Design review of an antibody Fv against a single domain-containing protein from Thoracicalcarea

Target sequence: MQVSWALVVVTVHLATAQHSHKYFRFPVSPAHENECHDPMVDKYFAVGEEWGPKNANCKLSRCLRNEKGLFIDRISCDRIRDKIDLRQVKERHLYCRIAAGDRRQPFPGCCEQLVCKSREGGRSRRLTADELPLKPDELPHQIEYIE

Starting heavy (HC) and light (LC) chains, each numbered sequentially: VH: DVQLQESGPSLVKPSQTLSLTCSVTGDSDTTSVWSWIRKFPGNRLEYMGYVSSDGTTDYNPSLKSRISITRDTSKNQYYLDLNSVTTEDTATYYCANINFEYWGQGTLVTVSA VL: DIVLTQSPATLSVTPGNSVSLSCRASQSVDDDLHWYQQKSHESPRLLIKYAEERESGIPSRFRGRGRGTRFRLSINSVETEDFGMYFCQQFEELPYTFGGGTKLEIK

Co-folded model of the target and the binder:
Amino acid sequence: MQVSWALVVVTVHLATAQHSHKYFRFPVSPAHENECHDPMVDKYFAVGEEWGPKNANCKLSRCLRNEKGLFIDRISCDRIRDKIDLRQVKERHLYCRIAAGDRRQPFPGCCEQLVCKSREGGRSRRLTADELPLKPDELPHQIEYIE
Amino acid sequence: DVQLQESGPSLVKPSQTLSLTCSVTGDSDTTSVWSWIRKFPGNRLEYMGYVSSDGTTDYNPSLKSRISITRDTSKNQYYLDLNSVTTEDTATYYCANINFEYWGQGTLVTVSA
Amino acid sequence: DIVLTQSPATLSVTPGNSVSLSCRASQSVDDDLHWYQQKSHESPRLLIKYAEERESGIPSRFRGRGRGTRFRLSINSVETEDFGMYFCQQFEELPYTFGGGTKLEIK
């Protein structure tokens, strides 16, 4: 079997956590050669379509195409504790916690959230998303597909 | 609720084809993709493959050219054929839905001369 | 294939005590991991889905934790009905795979 590879670059705002990507291909019938099949929902999706689970699994799937064919790009929440810049937390005297996401929201709103309060300036206030003590984003690692 | 029942022979001779049927009854609004799993002596579980509603299949590479999973939509039945069996294929065979939430009771198939 | 390694292989416990079972994946399976209980002569029973979500009807003494490559199933105050085999299973990528199991037995 030939291994299909794709490099996917995800651009995200500094205020949001970088999302994890996983790539899949599933068998399709000849009548649906230009669509992705997700056997978990038993449906075919056109290129560019997105779908996701509801309450139990905070992920987003997309049907994409590259030079090697069609594939599913499944996006999941990053683990927020791995993205916190603890140096900033200490230096800025921040009080942070990881809060559960809103399970009623679609991805990424269902992902866990970082909530921080500042004591800079002598008063406690909640930081806005762009003020959060997060590490700089990194480009995704090269991803290897194995069938 | 969904119920699954495996049926077929309990004894198969080496080099023959093992053929099993999974009959599905009850109400299911969440799945139309069905899987076969087997459990060897010694408690090792192995995913064998699935068949989707339009007949599209996936097979575990370990079973490659020996396995066939098919369906009969009119009977709500799903079938497993495993060709050229050996004593190493002795196992309890289960049918289940794609994400293994619903399992049949299992049927022991012994491969012996 | 993703290999799931369960430890210990056998765990002897007196009812009333708590235990923790380990499942380690050879590569990340994110939270696409289920836990099953299987008693003698029965089909596997789904306990925990997506690593941490208890299936409906499962007692609260069962608790799953983990994401990525390291997972644990905890049973708080083991009851006599809890003895049997426990399996983890990943559905992150095909072929789906199971752990080798942990046998929970009476001490």

All structures and outcomes here come from computed predictions, and no affinity was measured.

Step 1. The mutations were HC D54Y and LC D30N/Y50M. HC D54 had hydrogen-bonded to target S29 and Y44, LC D30 had formed a salt bridge with target K59, and LC Y50 had rested against target A56 and N57. With these in place, predicted binding fell sharply. No reliable complex emerged. Losing polar contacts and an aromatic surface together may have been too much, but the mutations could not be judged separately.

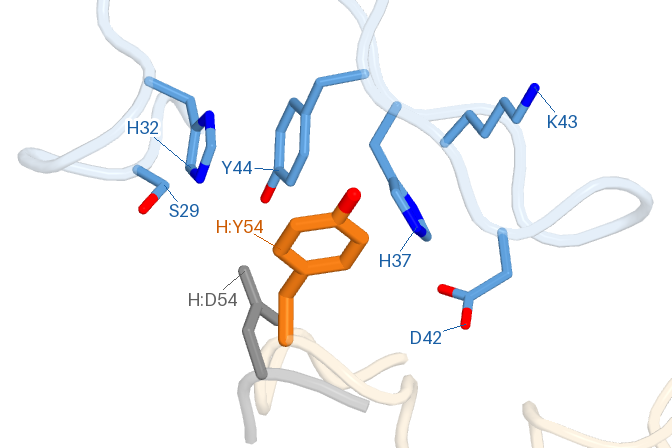
HC D54Y near target S29, D42 and Y44, with the old side chain gray, the new one orange and target residues blue. Here and below, any dashes link polar atoms that lie close in one sampled model; the text follows the consensus of the predictions, so the two can differ.

Step 2. HC T56N changed a CDR-H2 threonine that lay against target P27 and V28 and hydrogen-bonded to Y44. The variant was predicted to bind far less readily than the starting design, still the running best. Its placement on the target was uncertain. Asparagine can hydrogen-bond but lacks threonine's branched shape and methyl group, which probably suited this nonpolar stretch of loop.

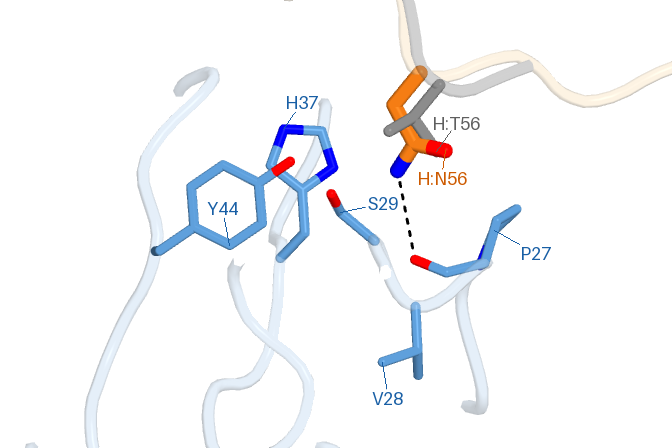
HC T56N beside target P27, V28, S29 and Y44.

Step 3. HC S53P replaced a serine that hydrogen-bonded to target D42. When it was applied, predicted binding went down steeply, and the binder could not be placed with confidence. Proline has neither a hydroxyl nor a backbone NH, and its ring restricts the backbone, so it may have distorted CDR-H2 as well as removing the bond.

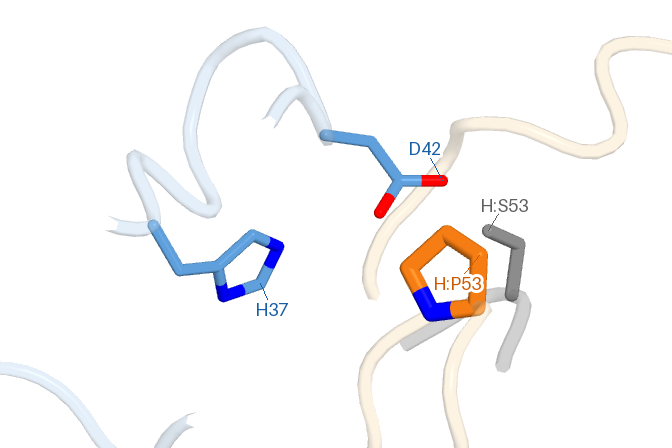
HC S53P, overlaid on the earlier design's pose, with target H37 and D42.

Step 4. HC S53Y put a large aromatic residue in place of the same D42-bonded serine. With it, predicted binding fell. The binder adopted a different pose, in which the tyrosine only grazed target K90. Together with the proline result, this suggested that the position needed a small, adaptable residue. The serine was kept.

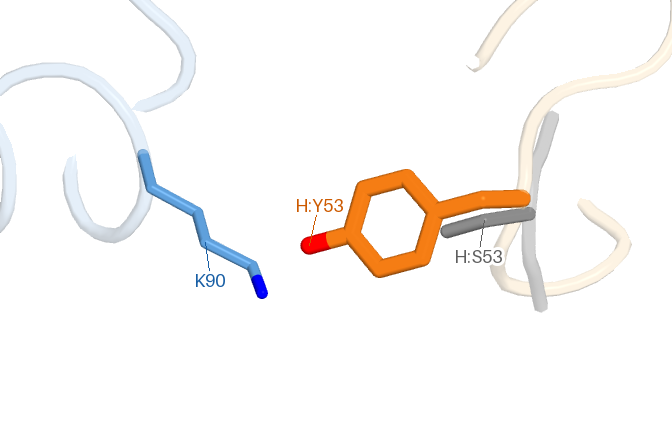
HC S53Y near target K90, with the old binder overlaid on the new pose.

Step 5. HC S32R/V33T was combined with LC E93Q. HC S32 had hydrogen-bonded to target D42 and HC V33 had leaned on it, while LC E93 had paired with target K22 and touched F24. This binder was predicted to engage the target much less readily, and no dependable pose was found. Arginine might have crowded the D42 site despite its complementary charge, and glutamine gave up a salt bridge, but neither effect was isolated.

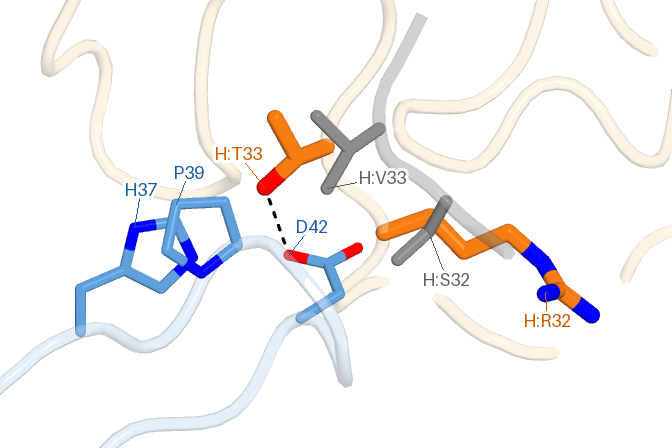
HC S32R/V33T with target H37, P39 and D42.

Step 6. The mutations were LC D31Y/E52D/F91S. LC D31 had formed a salt bridge with target K59, LC E52 had no steady contact, and LC F91 had sat against target M40. Once they were applied, predicted binding went up, and this became the running best. LC Y31 lay against target N57, C58 and R103, LC D52 took over the R103 salt bridge from LC E53, and LC S91 made no lasting contact. LC E92 now paired with target K59, LC E93 reached I146, and the LC Y50 backbone bonded to R103. HC N99 lost its hold on target M40, and LC D32 its bridge to R74. Broader coverage of the N57 loop and R103 plausibly outweighed the losses, though the credit belonged to the set.

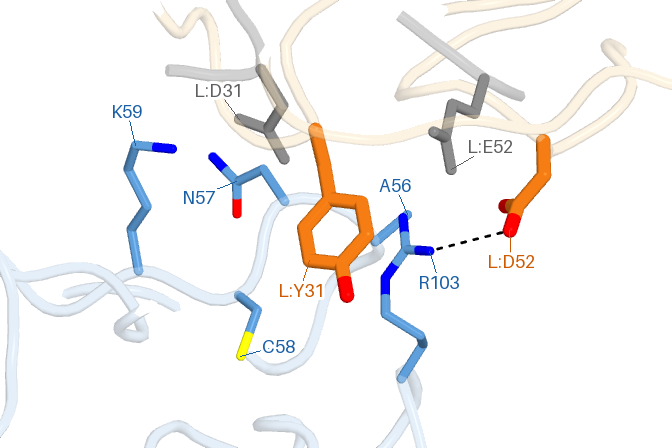
LC D31Y/E52D with target N57, C58, K59 and R103.

Step 7. HC V33T, this time alone, added a hydroxyl to the CDR-H1 position that leaned on target D42. With it in place, predicted binding fell far below the running best. The threonine only brushed target P39 and D42, while HC D54 lost its packing against Y44 and HC T56 against P27 and V28. In this background the hydroxyl found no steady partner, and the neighboring CDR-H2 appeared to loosen.

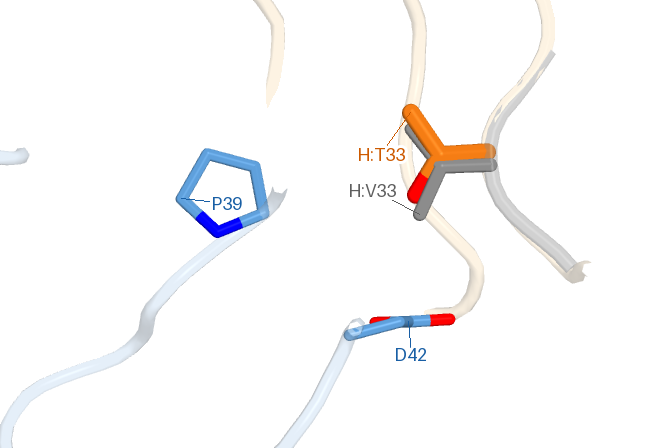
HC V33T beside target P39 and D42.

Step 8. HC S52R was combined with LC E92P/E93Y. HC S52 had made only glancing contact with target H37 and D42. Both LC glutamates had paired with target K22, with LC E92 also reaching K59 and LC E93 touching I146. The binder was predicted to bind much less readily, with no trustworthy pose. Stripping the acids that faced K22 was a plausible cause, although proline in CDR-L3 or a bulky arginine in CDR-H2 could also have contributed.

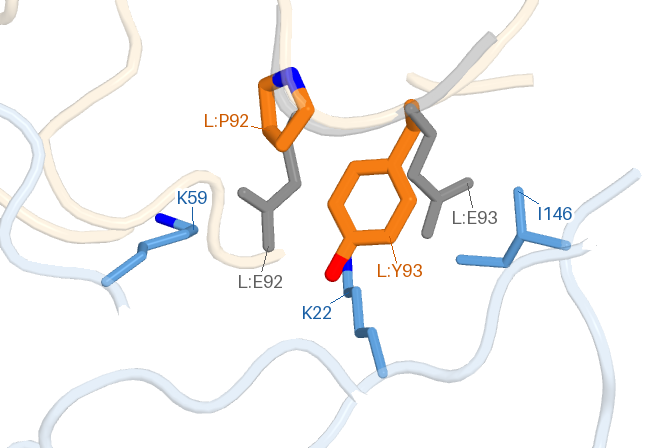
LC E92P/E93Y, overlaid on the earlier design's pose, with target K22, K59 and I146.

Step 9. The mutations were HC V33L/Y50M and LC Y31F/Y96R. HC V33 had contacted target D42, HC Y50 had rested on P39, LC Y31 had covered N57, C58 and R103, and LC Y96 had touched M40. When these were applied, predicted binding went down heavily and the pose became unreliable. Much of the surface facing target P39 to D42 changed at once, including a new charge beside nonpolar M40. That seemed a likelier cause than the conservative LC Y31F, but none was tested alone.

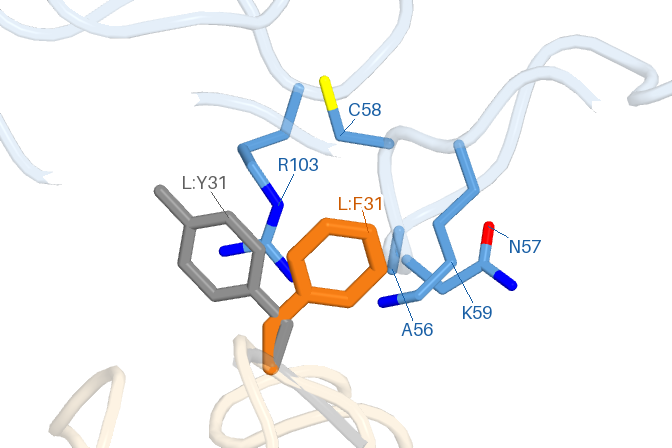
LC Y31F, overlaid on the earlier design's pose, with target N57, C58 and R103.

Step 10. HC T56V exchanged a hydroxyl for a methyl group on a residue that now lay against target P27, V28 and S29. With it in place, predicted binding rose, giving a new running best. Valine kept the same contacts, and the gain came even though HC D54 drew close to the like-charged target D42. Read alongside step 2, this suggested that the loop favored a branched, nonpolar neighbor over a hydrogen-bonding one.

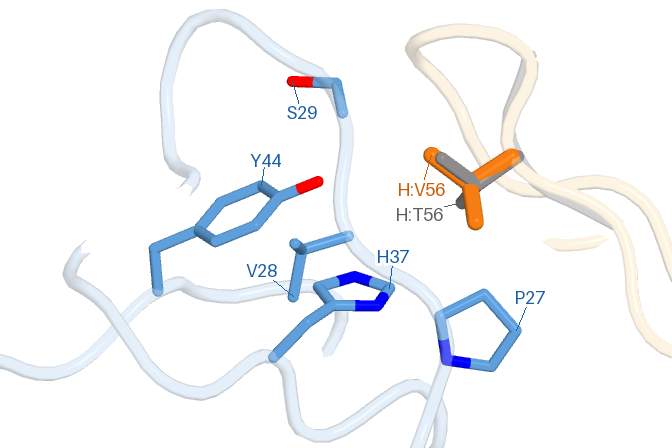
HC T56V beside target P27, V28 and S29.

Step 11. HC V33T/S52L/N99L was combined with LC E53I. HC V33 had leaned on target D42. The others had been marginal, with HC S52 skimming target H37 and D42, HC N99 skimming M40, and LC E53 skimming A56. This binder was predicted to bind more readily and became the running best. HC L52 settled against target H37, HC L99 against M40 and V41, and LC I53 against N55 and A56. HC T33 hydrogen-bonded to target D42 through both backbone and side chain, HC I98 gained contact with D42, and LC D30 and D32 fitted closer to K59 and N57, respectively. HC S32 and S53 lost their bonds to target D42, while HC D54 no longer crowded its charge. The new nonpolar side chains probably filled loose space and may have positioned the threonine, which had done badly alone in step 7. No single mutation could be credited.

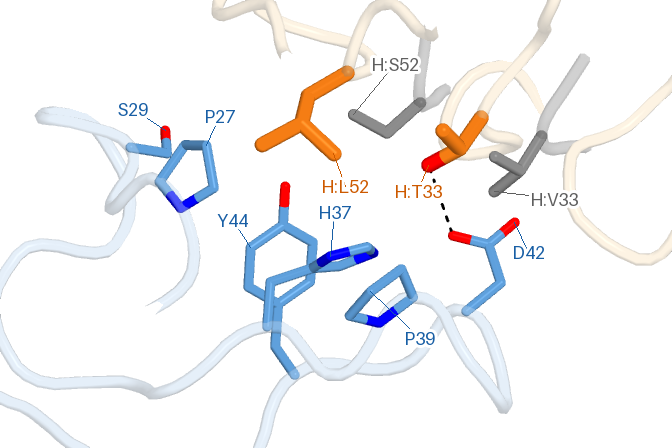
HC V33T/S52L with target H37, P39 and D42.

Step 12. HC Y50V was combined with LC D30R/E92G. HC Y50 had rested on target P39, LC D30 had paired with K59, and LC E92 with both K22 and K59. Once these were applied, predicted binding went down sharply, and no convincing complex was obtained. Removing acids and adding a positive charge near the target's lysines probably hurt, though the lost ring at P39 could also have mattered.

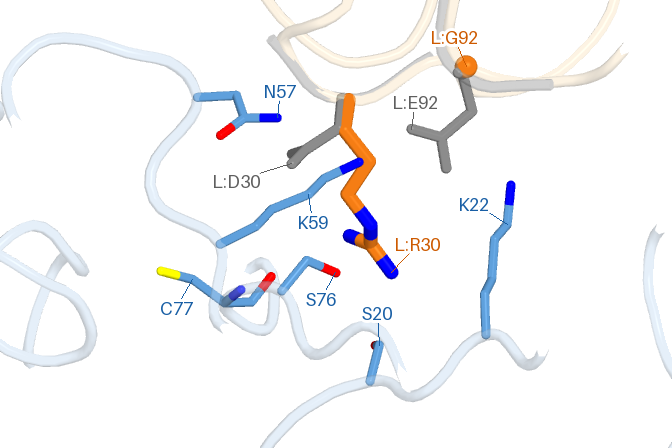
LC D30R/E92G, overlaid on the earlier design's pose, with target K22, N57 and K59.

Step 13. LC S28R lengthened a CDR-L1 residue that had only grazed target K22. With it in place, predicted binding stayed about level, and the running best was unchanged. The arginine sat near the like-charged target R79. Framework residue LC R67 traded its bond to the target C77 backbone for a salt bridge with E112, and LC I53 lost contact with A56. These gains and losses may have canceled.

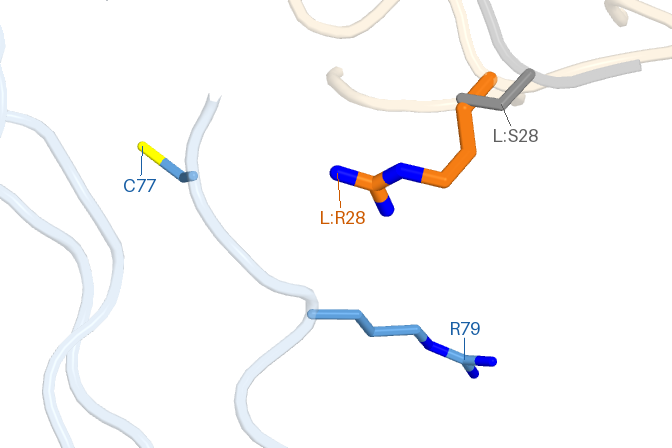
LC S28R near target C77 and R79.

Step 14. HC L99R replaced the CDR-H3 leucine lying against target M40 and V41. The binder was predicted to bind much as before, so leucine was retained. Arginine still touched M40 and hydrogen-bonded to the V41 backbone, but contacts were lost between LC Y31 and target C58, LC E93 and I146, and LC Y96 and M40. Its long aliphatic stem probably stood in for leucine.

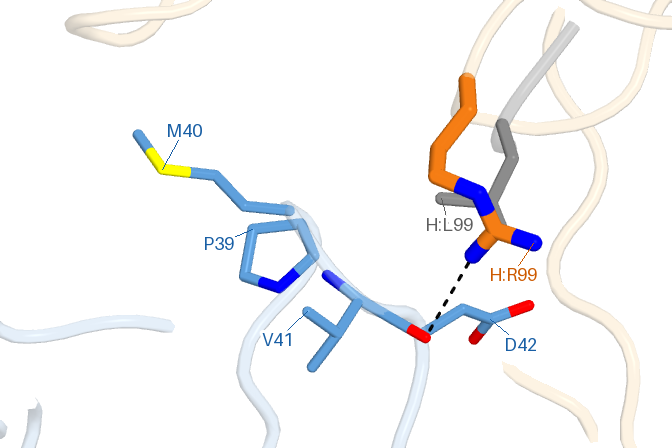
HC L99R beside target M40, V41 and D42.

Step 15. HC D54H replaced an aspartate that hydrogen-bonded to target S29. When it was applied, predicted binding stayed roughly flat, and it was not carried forward. Histidine lay against target A31 instead, HC V56 gained contact with P27, and LC R67 paired with E112. The S29 bond thus appeared replaceable by modest packing in this background.

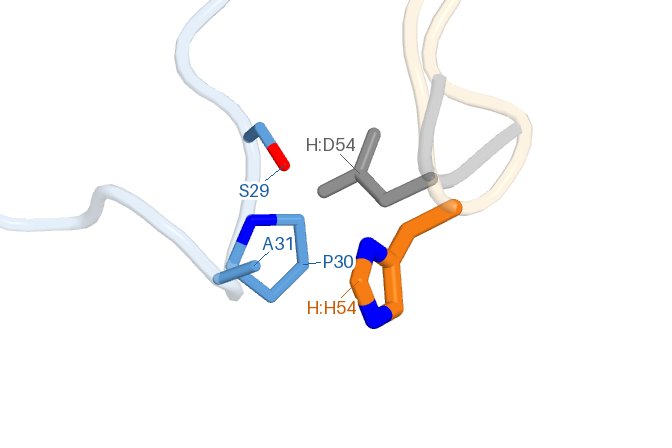
HC D54H with target S29, P30 and A31.

Step 16. LC Y31K replaced the ring covering target N57, C58 and R103. With lysine in place, predicted binding stayed close to the running best, which kept its tyrosine. Lysine retained the N57 contact but brought a positive charge near R103. The contacts did not explain why this cost so little, and the result cautioned against crediting step 6 to the ring alone.

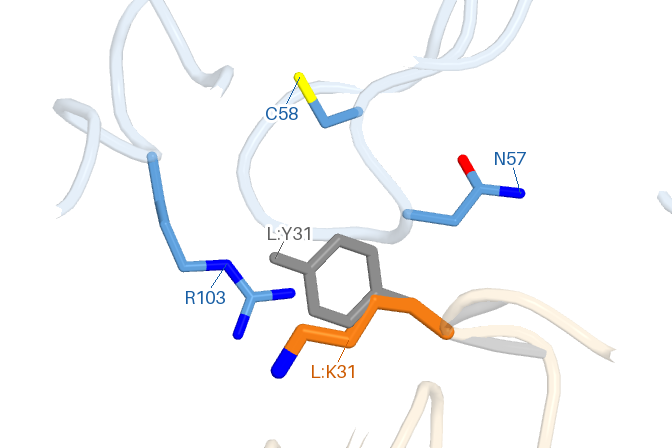
LC Y31K with target N57, C58 and R103.

Step 17. LC Y96L changed a CDR-L3 tyrosine that touched target M40. The binder was predicted to bind about as readily as before, and the mutation was not adopted. Leucine preserved the contact, and LC L94 also reached M40. The methionine seemed to need nonpolar cover here, whether aromatic or aliphatic.

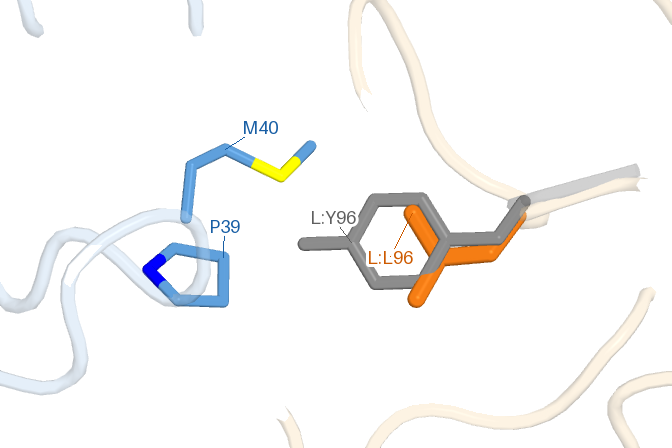
LC Y96L beside target P39 and M40.

The best design overall came from step 11 and carried HC V33T/S52L/T56V/N99L and LC D31Y/E52D/E53I/F91S. It had a confidently modelled interface and was predicted to bind far better than the starting design.

Final sequences: VH: DVQLQESGPSLVKPSQTLSLTCSVTGDSDTTSTWSWIRKFPGNRLEYMGYVLSDGVTDYNPSLKSRISITRDTSKNQYYLDLNSVTTEDTATYYCANILFEYWGQGTLVTVSA VL: DIVLTQSPATLSVTPGNSVSLSCRASQSVDYDLHWYQQKSHESPRLLIKYADIRESGIPSRFRGRGRGTRFRLSINSVETEDFGMYFCQQSEELPYTFGGGTKLEIK

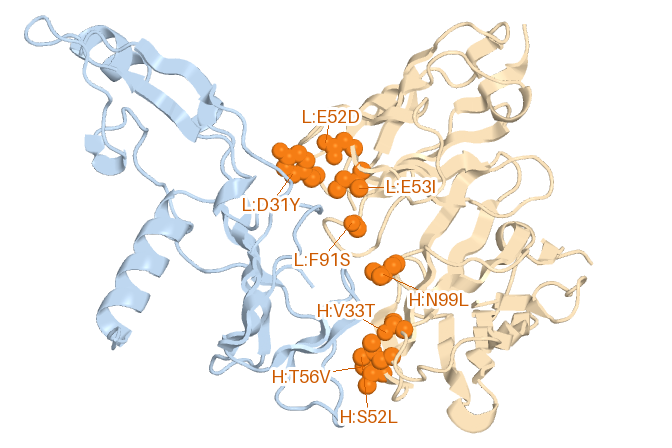
The final complex, with the target pale blue, the binder pale orange and side chains that differ from the start shown as orange spheres.

On the heavy-chain side, the predictions favored close, mostly nonpolar cover of target P27 to S29 and H37 to V41. Valine at HC 56 was the only improvement traced to a single mutation. The best design also set HC L52 against target H37, HC Y50 against P39, and HC L99 and LC Y96 against M40, although arginine and leucine, respectively, served about as well at those last two positions. Target D42 took hydrogen bonds from HC T33, a residue favored only alongside the other step 11 mutations.

On the light-chain side, the predictions favored acids facing the target's basic residues: LC D30, D32 and E92 at K59, LC E92 and E93 at K22, and LC D52 at R103. LC Y31, Y50 and I53 covered the target loop from N55 to C58, with LC 31 also tolerating lysine. The modelled results argued against asparagine at HC 56, proline or tyrosine at HC 53, and HC V33T on its own. Every variant that removed LC D30, E92 or E93 also fared much worse, always in combination with other mutations, so keeping those acids was the safer reading of the predictions.